Client: A methionine sits just past a leucine-rich helix on my target, the phosphocarrier protein HPr from Paenibacillus. I want to understand how an antibody Fv can fit that surface.

The target sequence is: MRVHDITVPKHLNSLDLQELSRHASKFSSNVTIRYDQENSHQVEVDVKSLLGMLLMPIEEGTHITIVTKGSDEKEAIDSICDFFIN

The starting Fv is: VH: EVQLVESGGGVVQPGRSLRLSCAASGFTFSDYNMHWVRQAPGKGPEWVAVINPKDNLAHSADSVKGRFTISRDNSFNTLYLQMNSLGPEDTAVYYCARGKVSTGNAVVTLYFDFWGQGTLVTVSS VL: QSVLTQPPSVSGAPGQRVTISCTGSSSNIGARNYVHWYQQLPGRAPKLLIFDNNKRPSGVPDRFSGSKSGTSASLAITGLQTEDEAYYYCQSFDNRLDGAVFGGGTKVTVL

Modelled complex:
């Protein structure tokens, strides 16, 4: 399992969500984003699910944890982190 | 009191189009994911589509993808479903539903805390 | 065919307990996805009865309860009353279909 913490950049719109979901779908590993909600509940979103991302959209300034789990988990986490950095 | 009122249903021939509307009241419409769910006679419900409130990103079931378009107008508290290329398999009561998201340590899921009374769409020759 | 499997009917006398099963698969209930339940009176829209496996919305009596285990879920109605005669649907999320999935419904008959 690989884990990386980031703060979401401002410009994550509907096209960004579609591209992120498509990009994550290239990997066989599970790719999830975890973040805390107001009631101290941790939310986990499957990045490969556009519906999951759409239902709980990640906003600018949100502190998130990217989690990858599987045979290509290192490549997956590096690639997903590069999406947010660039 | 939350109210969802669907309209625009009717009898149409195969290959035709219909546009459904849903008037919402009693809650802040612009804060909620909104859905269409349909129920064919004698069958269980089938989820059709969702649109989020933030940037109107939409997602739909494979069975209607490319034919149905969900949209919303937050200034008029109204949800829409444009249905094109209708076939007999689309015959159902169409419900407008307010979406809720399950929270906790589990994967994010969805459920529907309020439903309208529905509008009947019949596709027949 | 509905994605989730429910018995078509169950029945009980007033005051008795009935249970309704909901069987899914590894892509929905077995994927740790929550189960929700709806009550549909004849000619009416579905109404949320149970959410997140076992939670009741305000106004739902405590004689309705839900549980989940493995790939299956169960709705229990204790103290069965005549107004409980309705169709009951389970609902979950399916990771493969990327959407909500429902059962075919169970008619509860009060004898």
């Amino acid at each position: 399992m690989r884990v990386h913490d980031i703060t979401v950049p401002k410009h994550l719109n509907s096209l960004d969500l579609q591209e992120l979901s498509r990009h994550a779908s290239k990997f066989s590993s599970n790719v999830t984003i975890r973040y805390d909600q107001e009631n101290s509940h941790q939310v986990e979103v499957d990045v490969k699910s556009l519906l999951g991302m759409l239902l709980m959209p990640i906003e600018e300034g949100t502190h998130i944890t990217i989690v990858t789990k599987g045979s290509d988990e290192k490549e997956a986490i590096d690639s997903i982190c590069d999406f947010f950095i660039n | 009191e939350v109210q969802l009122v669907e309209s625009g249903g009717g009898v149409v021939q195969p290959g035709r189009s219909l546009r459904l509307s849903c008037a919402a009241s009693g809650f802040t419409f612009s804060d909620y994911n909104m859905h269409w769910v349909r129920q064919a006679p004698g069958k269980g419900p089938e989820w059709v589509a969702v649109i989020n409130p933030k940037d109107n990103l939409a997602h739909s079931a494979d069975s209607v993808k490319g034919r149905f378009t969900i949209s919303r107008d937050n200034s008029f508290n109204t949800l829409y479903l444009q249905m094109n290329s209708l076939g007999p398999e689309d015959t159902a009561v169409y419900y407008c539903a307010r979406g809720k998201v399950s929270t906790g340590n589990a994967v994010v899921t969805l459920y529907f805390d309020f439903w309208g009374q529905g509008t009947l769409v019949t596709v027949s020759s | 065919q509905s994605v989730l499997t429910q018995p078509p009917s169950v029945s009980g006398a007033p005051g008795q307990r009935v249970t309704i099963s909901c069987t899914g698969s590894s892509s929905n209930i077995g994927a740790r996805n929550y189960v929700h339940w709806y009550q549909q009176l004849p000619g009416r829209a579905p109404k949320l009865l149970i959410f997140d496996n076992n939670k009741r919305p305000s106004g739902v009596p405590d004689r309705f309860s839900g549980s989940k285990s493995g790939t299956s879920a169960s709705l229990a109605i204790t103290g069965l009353q005549t107004e409980d005669e309705a169709y009951y649907y389970c609902q979950s999320f399916d990771n493969r279909l990327d959407g909500a999935v429902f059962g075919g419904g169970t008619k509860v008959t009060v004898l």

Consultant: That residue is Met56. Target residues go unprefixed, while H: and L: mark the antibody's heavy and light chains, each numbered sequentially rather than by an antibody scheme. Every structure and every verdict on binding here is computed, not measured.

In the starting model, H:Trp47, H:His59 and L:Phe93 surround Leu51, while H:Val50, H:Asn52 and H:Leu57 meet Leu54. CDR-H3 covers Leu55 and Met56, and L:Asp98 hydrogen-bonds to Ser49.

Client: Would H:Asn52Met/H:Val101Trp/H:Gly104Arg count as affinity maturation?

Consultant: No, it sharply erodes predicted affinity. In the template, meaning the best design so far, H:Asn52 rests against Leu54, H:Val101 meets Leu55 and Met56, and H:Gly104 grazes His41 and Gln42. The mutant has no reliable bound model. All the replacements are larger, so crowding is plausible, but no single mutation can be blamed.

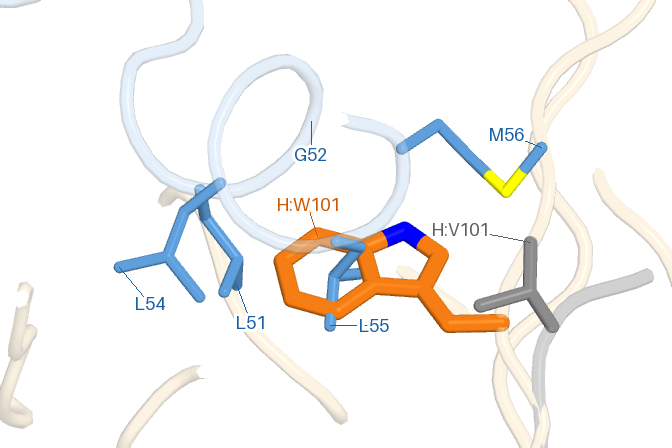
H:Val101Trp is overlaid on the template's pose near Leu51, Leu54, Leu55 and Met56, with the old side chain gray, the new one orange and target residues blue. These views use one predicted model apiece and draw its polar contacts as dashes; only those that persist from model to model count as bonds in the text.

Client: Is there any binding benefit from H:Gly104Leu alone?

Consultant: None, it is a predicted liability. The glycine in CDR-H3 only brushes His41 and Gln42, and the leucine mutant cannot be placed with confidence. Leucine may suit the loop's shape poorly, but such faint contacts do not explain the loss.

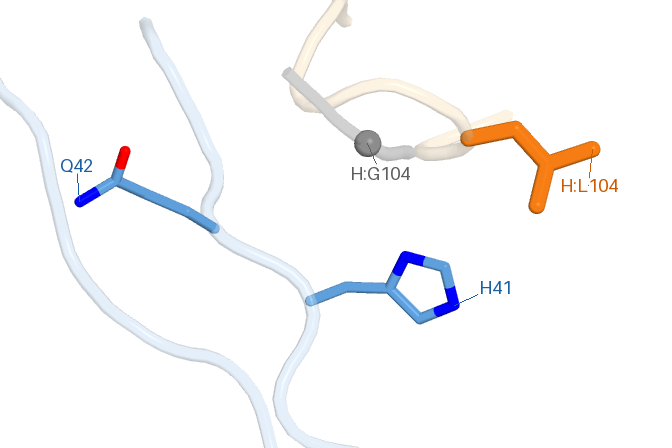
H:Gly104Leu is shown with target His41 and Gln42.

Client: Which binds more tightly, H:Lys54Arg/H:Asn105Lys/L:Asp98Phe or the template?

Consultant: The template, by a wide predicted margin. H:Lys54 and H:Asn105 hardly reach Glu59 and Gln42, respectively, whereas L:Asp98 sits against Ser49 and hydrogen-bonds to it. A phenylalanine side chain cannot make that bond, so it is a reasonable suspect. Still, the mutations come together, and the mutant's placement is uncertain.

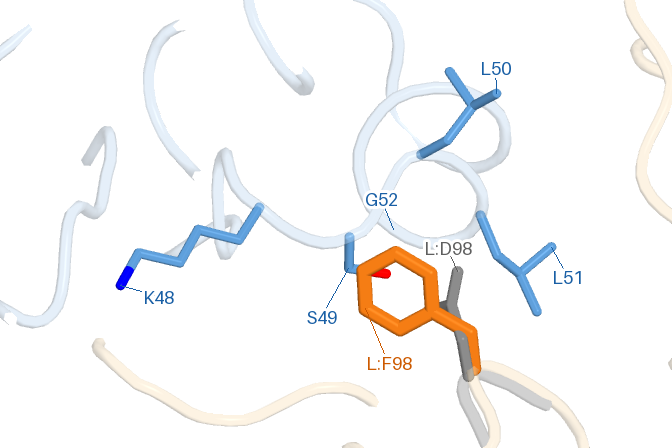
L:Asp98Phe is overlaid on the template's pose beside the target stretch from Lys48 to Gly52.

Client: Does H:Leu57Phe/H:Val108Asp/L:Asp98Tyr retain less affinity than the template?

Consultant: Yes, it is predicted to retain less. H:Leu57 lies against Ser14, Leu17 and Leu54, and H:Val108 touches Val45 and Met56 while its backbone bonds to that of Glu44. No trustworthy pose emerges for the mutant. Aspartate would bring a charge into nonpolar surroundings and tyrosine could disrupt the Ser49 bond, though both are only inferences.

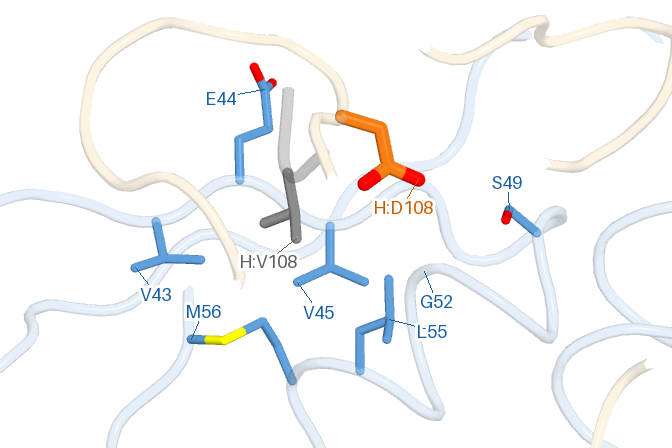
H:Val108Asp is overlaid on the template's pose among Val43, Glu44, Val45, Leu55 and Met56.

Client: Would H:Asp55Tyr be an affinity-maturing change?

Consultant: Yes, predicted affinity improves, and this mutant becomes the template. The aspartate in CDR-H2 hydrogen-bonds to the backbone of Ser14, whereas tyrosine lies against His11, Pro57 and Glu59. H:Leu57 also gains contact with Asn13, while H:Val108 loses its backbone bond to Glu44. The broad ring probably covers enough target surface to outweigh the lost bonds.

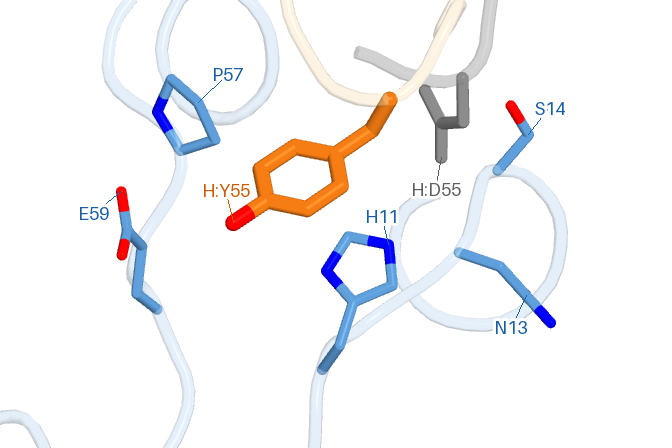
H:Asp55Tyr is shown with His11, Asn13, Ser14, Pro57 and Glu59.

Client: Does binding gain anything from H:Asn33Phe/H:Ala106Arg/L:Phe93Leu?

Consultant: Yes, there is a predicted benefit, and all three are carried forward. H:Phe33 reaches both Leu54 and Leu55, where asparagine meets only Leu55. H:Ala106 scarcely touches Glu44, but arginine forms a salt bridge and a backbone-to-backbone hydrogen bond with it, despite approaching the like charge of Arg34. L:Leu93 keeps the Leu51 contact, although H:Trp47 loses Leu51 and H:Val101 loses Met56. Wider cover of the leucines and the new charge pair may both help, but their shares cannot be separated here.

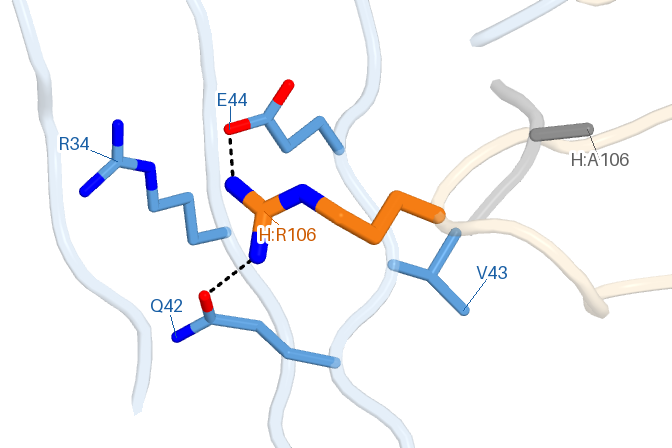
H:Ala106Arg is shown near Arg34, Gln42, Val43 and Glu44, with the previous binder laid onto the new pose.

Client: Compare H:Val108Thr with the template. Which holds the target more tightly?

Consultant: The template does, in the prediction. Valine now nestles against Leu55 and Met56, while threonine only skims Leu55. H:Leu110 also loses Leu51 and Leu55, and L:Leu93 loses Leu51. Threonine is about the size of valine, with a hydroxyl replacing a methyl, so this single mutation suggests that the position needs a nonpolar side chain.

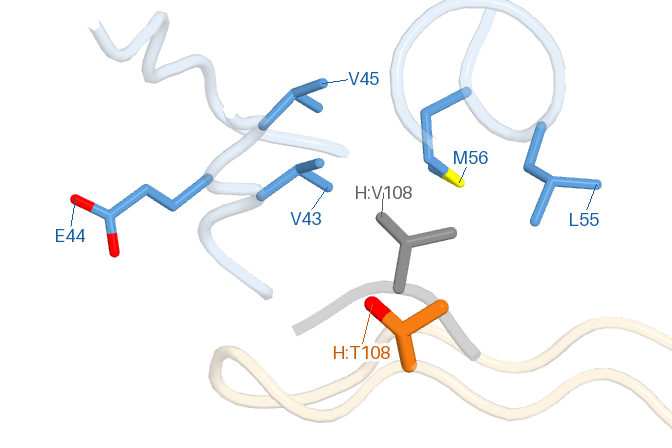
H:Val108Thr is shown with Val43, Glu44, Val45, Leu55 and Met56.

Client: Is less affinity retained with H:Phe33Ser?

Consultant: Yes, computed affinity drops. Phenylalanine spans Leu54 and Leu55, but serine makes only glancing contact with Leu55. H:Asn52 loses Leu54 too, and H:Arg106 loses both its Glu44 salt bridge and its closeness to Arg34. The ring appears to cover the leucine pair and may steady the wider interface.

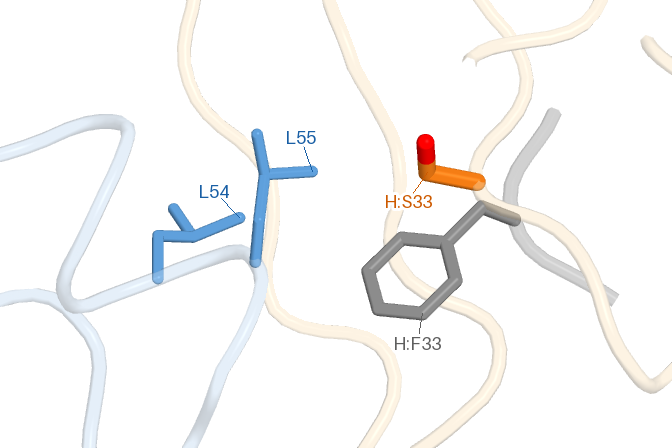
H:Phe33Ser is shown beside Leu54 and Leu55.

Client: Does H:Asn52Phe/H:Tyr55Asp/L:Asp98Ile mature affinity?

Consultant: No, predicted affinity falls steeply. In the template, H:Asn52 meets Leu54, and L:Asp98 hydrogen-bonds to Ser49 and to the backbone of Leu50 and Leu51. Isoleucine's side chain cannot supply those bonds, and H:Tyr55Asp removes the helpful ring from His11, Pro57 and Glu59. Either could hurt, as could bulk at H:52, but there is no dependable mutant structure to inspect.

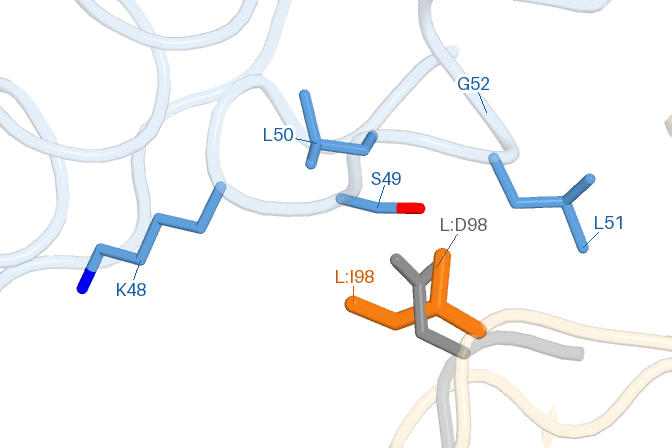
L:Asp98Ile is overlaid on the template's pose near Ser49, Leu50 and Leu51.

Client: Any benefit from H:Thr103Ile/H:Leu110Val/L:Ala100Val?

Consultant: Neither benefit nor harm is predicted, so the template stays. H:Ile103 adds Gln37 and Met56 to threonine's contact with Val43, and H:Asn52 gains a hydrogen bond to the Leu54 backbone. However, the shorter H:Val110 keeps Leu55 but gives up Leu51, which L:Leu93 also loses. Either residue at L:100 merely brushes Leu51. The gains and losses may simply cancel.

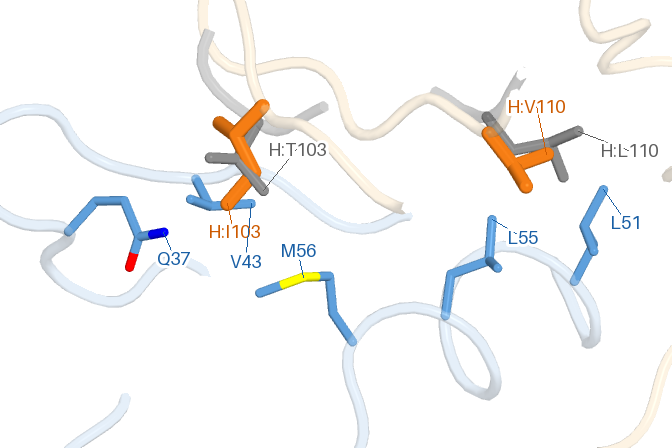
H:Thr103Ile and H:Leu110Val are shown with Gln37, Val43, Leu51, Leu55 and Met56.

Client: Between H:Asn52Leu/H:Arg106Gly/L:Ala100Gly and the template, which is the tighter binder?

Consultant: The template is predicted to be far tighter. Glycine cannot replace the salt bridge between H:Arg106 and Glu44, and the new glycines could loosen their loops. The mutant also alters H:Asn52 beside Leu54 and L:Ala100 at the fringe of Leu51. Its binding mode is unresolved, so the cause remains open.

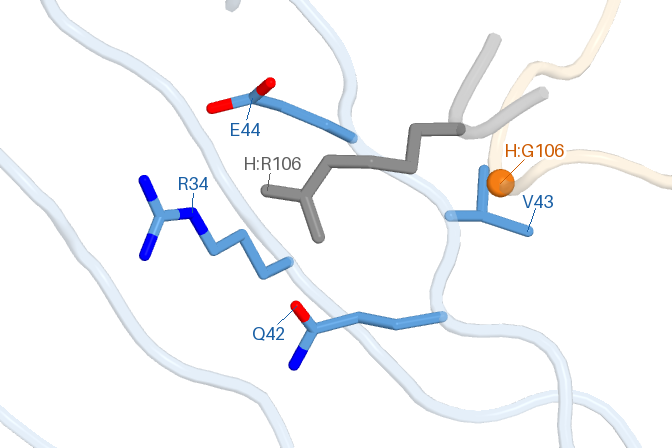
H:Arg106Gly is shown with Arg34, Gln42, Val43 and Glu44.

Client: Does H:Asn52Ser/H:Gly104Val/L:Ala100Val retain less affinity than the template?

Consultant: No, it holds more by prediction, and becomes the new template. Serine touches Leu54 more lightly than asparagine does, H:104 has no persistent target contact before or after, and L:100 still only grazes Leu51. H:Arg106 gains Gln42 and is no longer close to Arg34, while H:Tyr55 loses Pro57 and H:Leu110 loses Leu51. Reduced repulsion might help, but the contacts do not clearly explain the gain. Evidently H:104 need not be glycine in this setting.

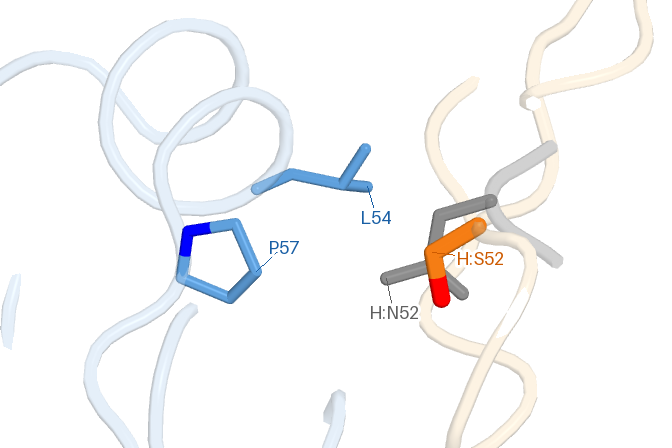
H:Asn52Ser is shown beside Leu54 and Pro57.

Client: Would you call H:Val107Lys/H:Val108Leu/L:Tyr34Ser affinity-maturing?

Consultant: Yes, modelled affinity rises, and all three join the template. H:Leu108 keeps valine's contacts with Leu55 and Met56 and extends to Val43. H:Lys107 just reaches Glu44, where valine has no lasting contact, and neither residue at L:34 engages the target steadily. H:Asn56 gains a backbone hydrogen bond to Ser14, while H:Val101 loses Leu55 and H:Thr103 loses Met56. Leucine may fill the nonpolar patch better, though its effect is not isolated.

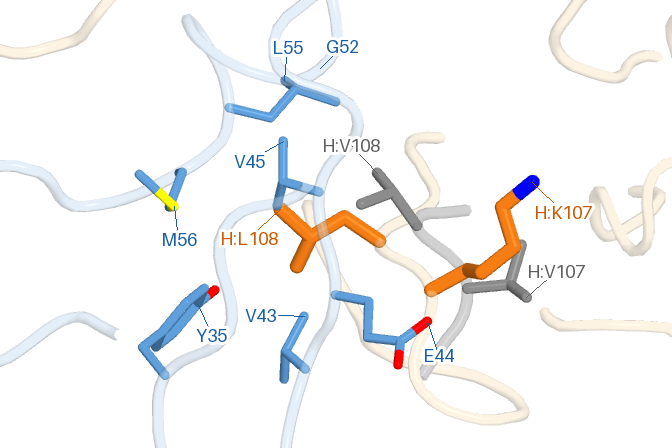
H:Val108Leu and H:Val107Lys are shown with Tyr35, Val43, Glu44, Val45, Leu55 and Met56.

Client: Is there a binding benefit from H:Lys54Glu/H:Tyr55Leu/L:Asp98His?

Consultant: None, the prediction makes it a severe liability. H:Lys54 now forms a salt bridge with Glu59, and glutamate loses that contact, plausibly through repulsion. H:Leu55 fails to keep tyrosine's hold on His11. L:His98 only skims Lys48 through Leu51, without aspartate's hydrogen bonds. Both chains lose contacts at once, so the blame may be shared.

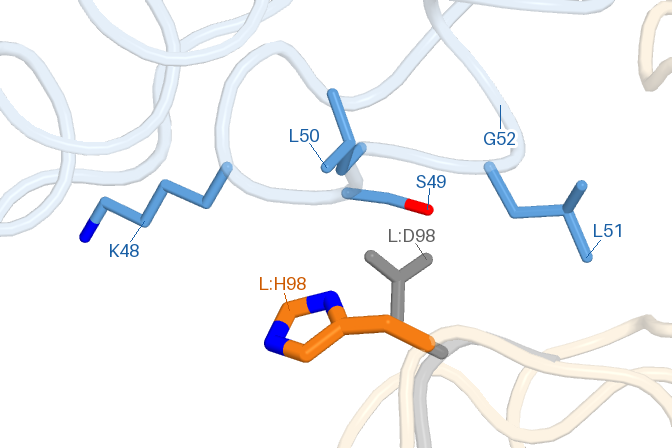
L:Asp98His is shown with Lys48, Ser49, Leu50, Leu51 and Gly52.

Client: Set H:Phe33Leu/H:Leu108Ile/L:Asp98Asn against the template. Which binds more tightly?

Consultant: The template, and the computed gap is large. H:Leu33 hardly reaches the Leu54 and Leu55 pair that phenylalanine covers. H:Ile108 keeps Leu55 but loses Val43 and Met56, and the bond from H:Asn56 to Ser14 disappears. L:Asn98 preserves the hydrogen bonds to Ser49 and the Leu50 and Leu51 backbone. That points toward poorer nonpolar fit, although losing aspartate's charge may matter too.

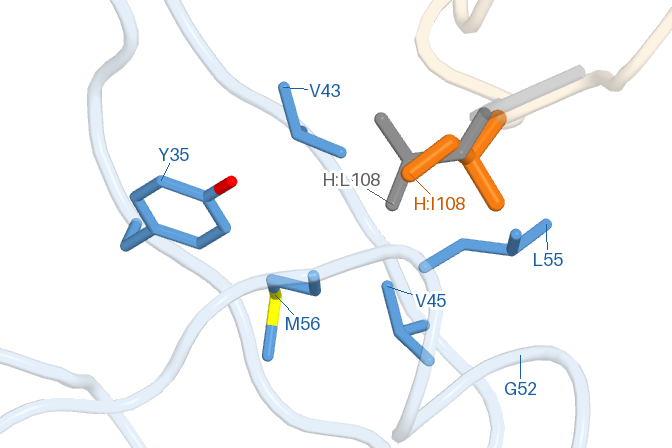
H:Leu108Ile is shown with Tyr35, Val43, Val45, Gly52, Leu55 and Met56.

Client: Which design comes out best overall?

Consultant: The current template, which has a confidently modelled interface and is predicted to bind far better than the start. It carries H:Asn33Phe/H:Asn52Ser/H:Asp55Tyr/H:Gly104Val/H:Ala106Arg/H:Val107Lys/H:Val108Leu and L:Tyr34Ser/L:Phe93Leu/L:Ala100Val.

Its sequence is: VH: EVQLVESGGGVVQPGRSLRLSCAASGFTFSDYFMHWVRQAPGKGPEWVAVISPKYNLAHSADSVKGRFTISRDNSFNTLYLQMNSLGPEDTAVYYCARGKVSTVNRKLTLYFDFWGQGTLVTVSS VL: QSVLTQPPSVSGAPGQRVTISCTGSSSNIGARNSVHWYQQLPGRAPKLLIFDNNKRPSGVPDRFSGSKSGTSASLAITGLQTEDEAYYYCQSLDNRLDGVVFGGGTKVTVL

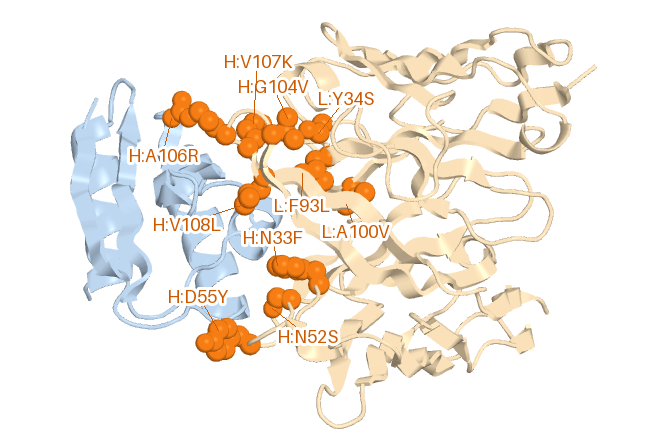
The final complex is shown with the target pale blue, the binder pale orange and the side chains that differ from the start as orange spheres.

Client: So what does this target want from a binder?

Consultant: The predictions favor well-fitted nonpolar cover over Leu51, Leu54, Leu55 and Met56. That means phenylalanine at H:33 and an aliphatic residue at H:108, leucine in the best design, supported by H:Leu57 and H:Leu110. They also favor tyrosine at H:55, beside His11. The choices at H:33, H:55 and H:108 have the most direct support, since each position is also changed alone.

Around that core, they favor matched polar partners: H:Arg106 for Glu44, H:Lys54 for Glu59, and L:Asp98 for Ser49 and the backbone at the start of the helix, where a negative charge is generally well suited.

They disfavor polar residues at H:108, serine at H:33 and leucine at H:104. Every mutant that replaces L:Asp98 or puts a large nonpolar residue at H:52 also fares worse, though always alongside other mutations, so the safer predicted choice is to keep that aspartate and leave H:52 small.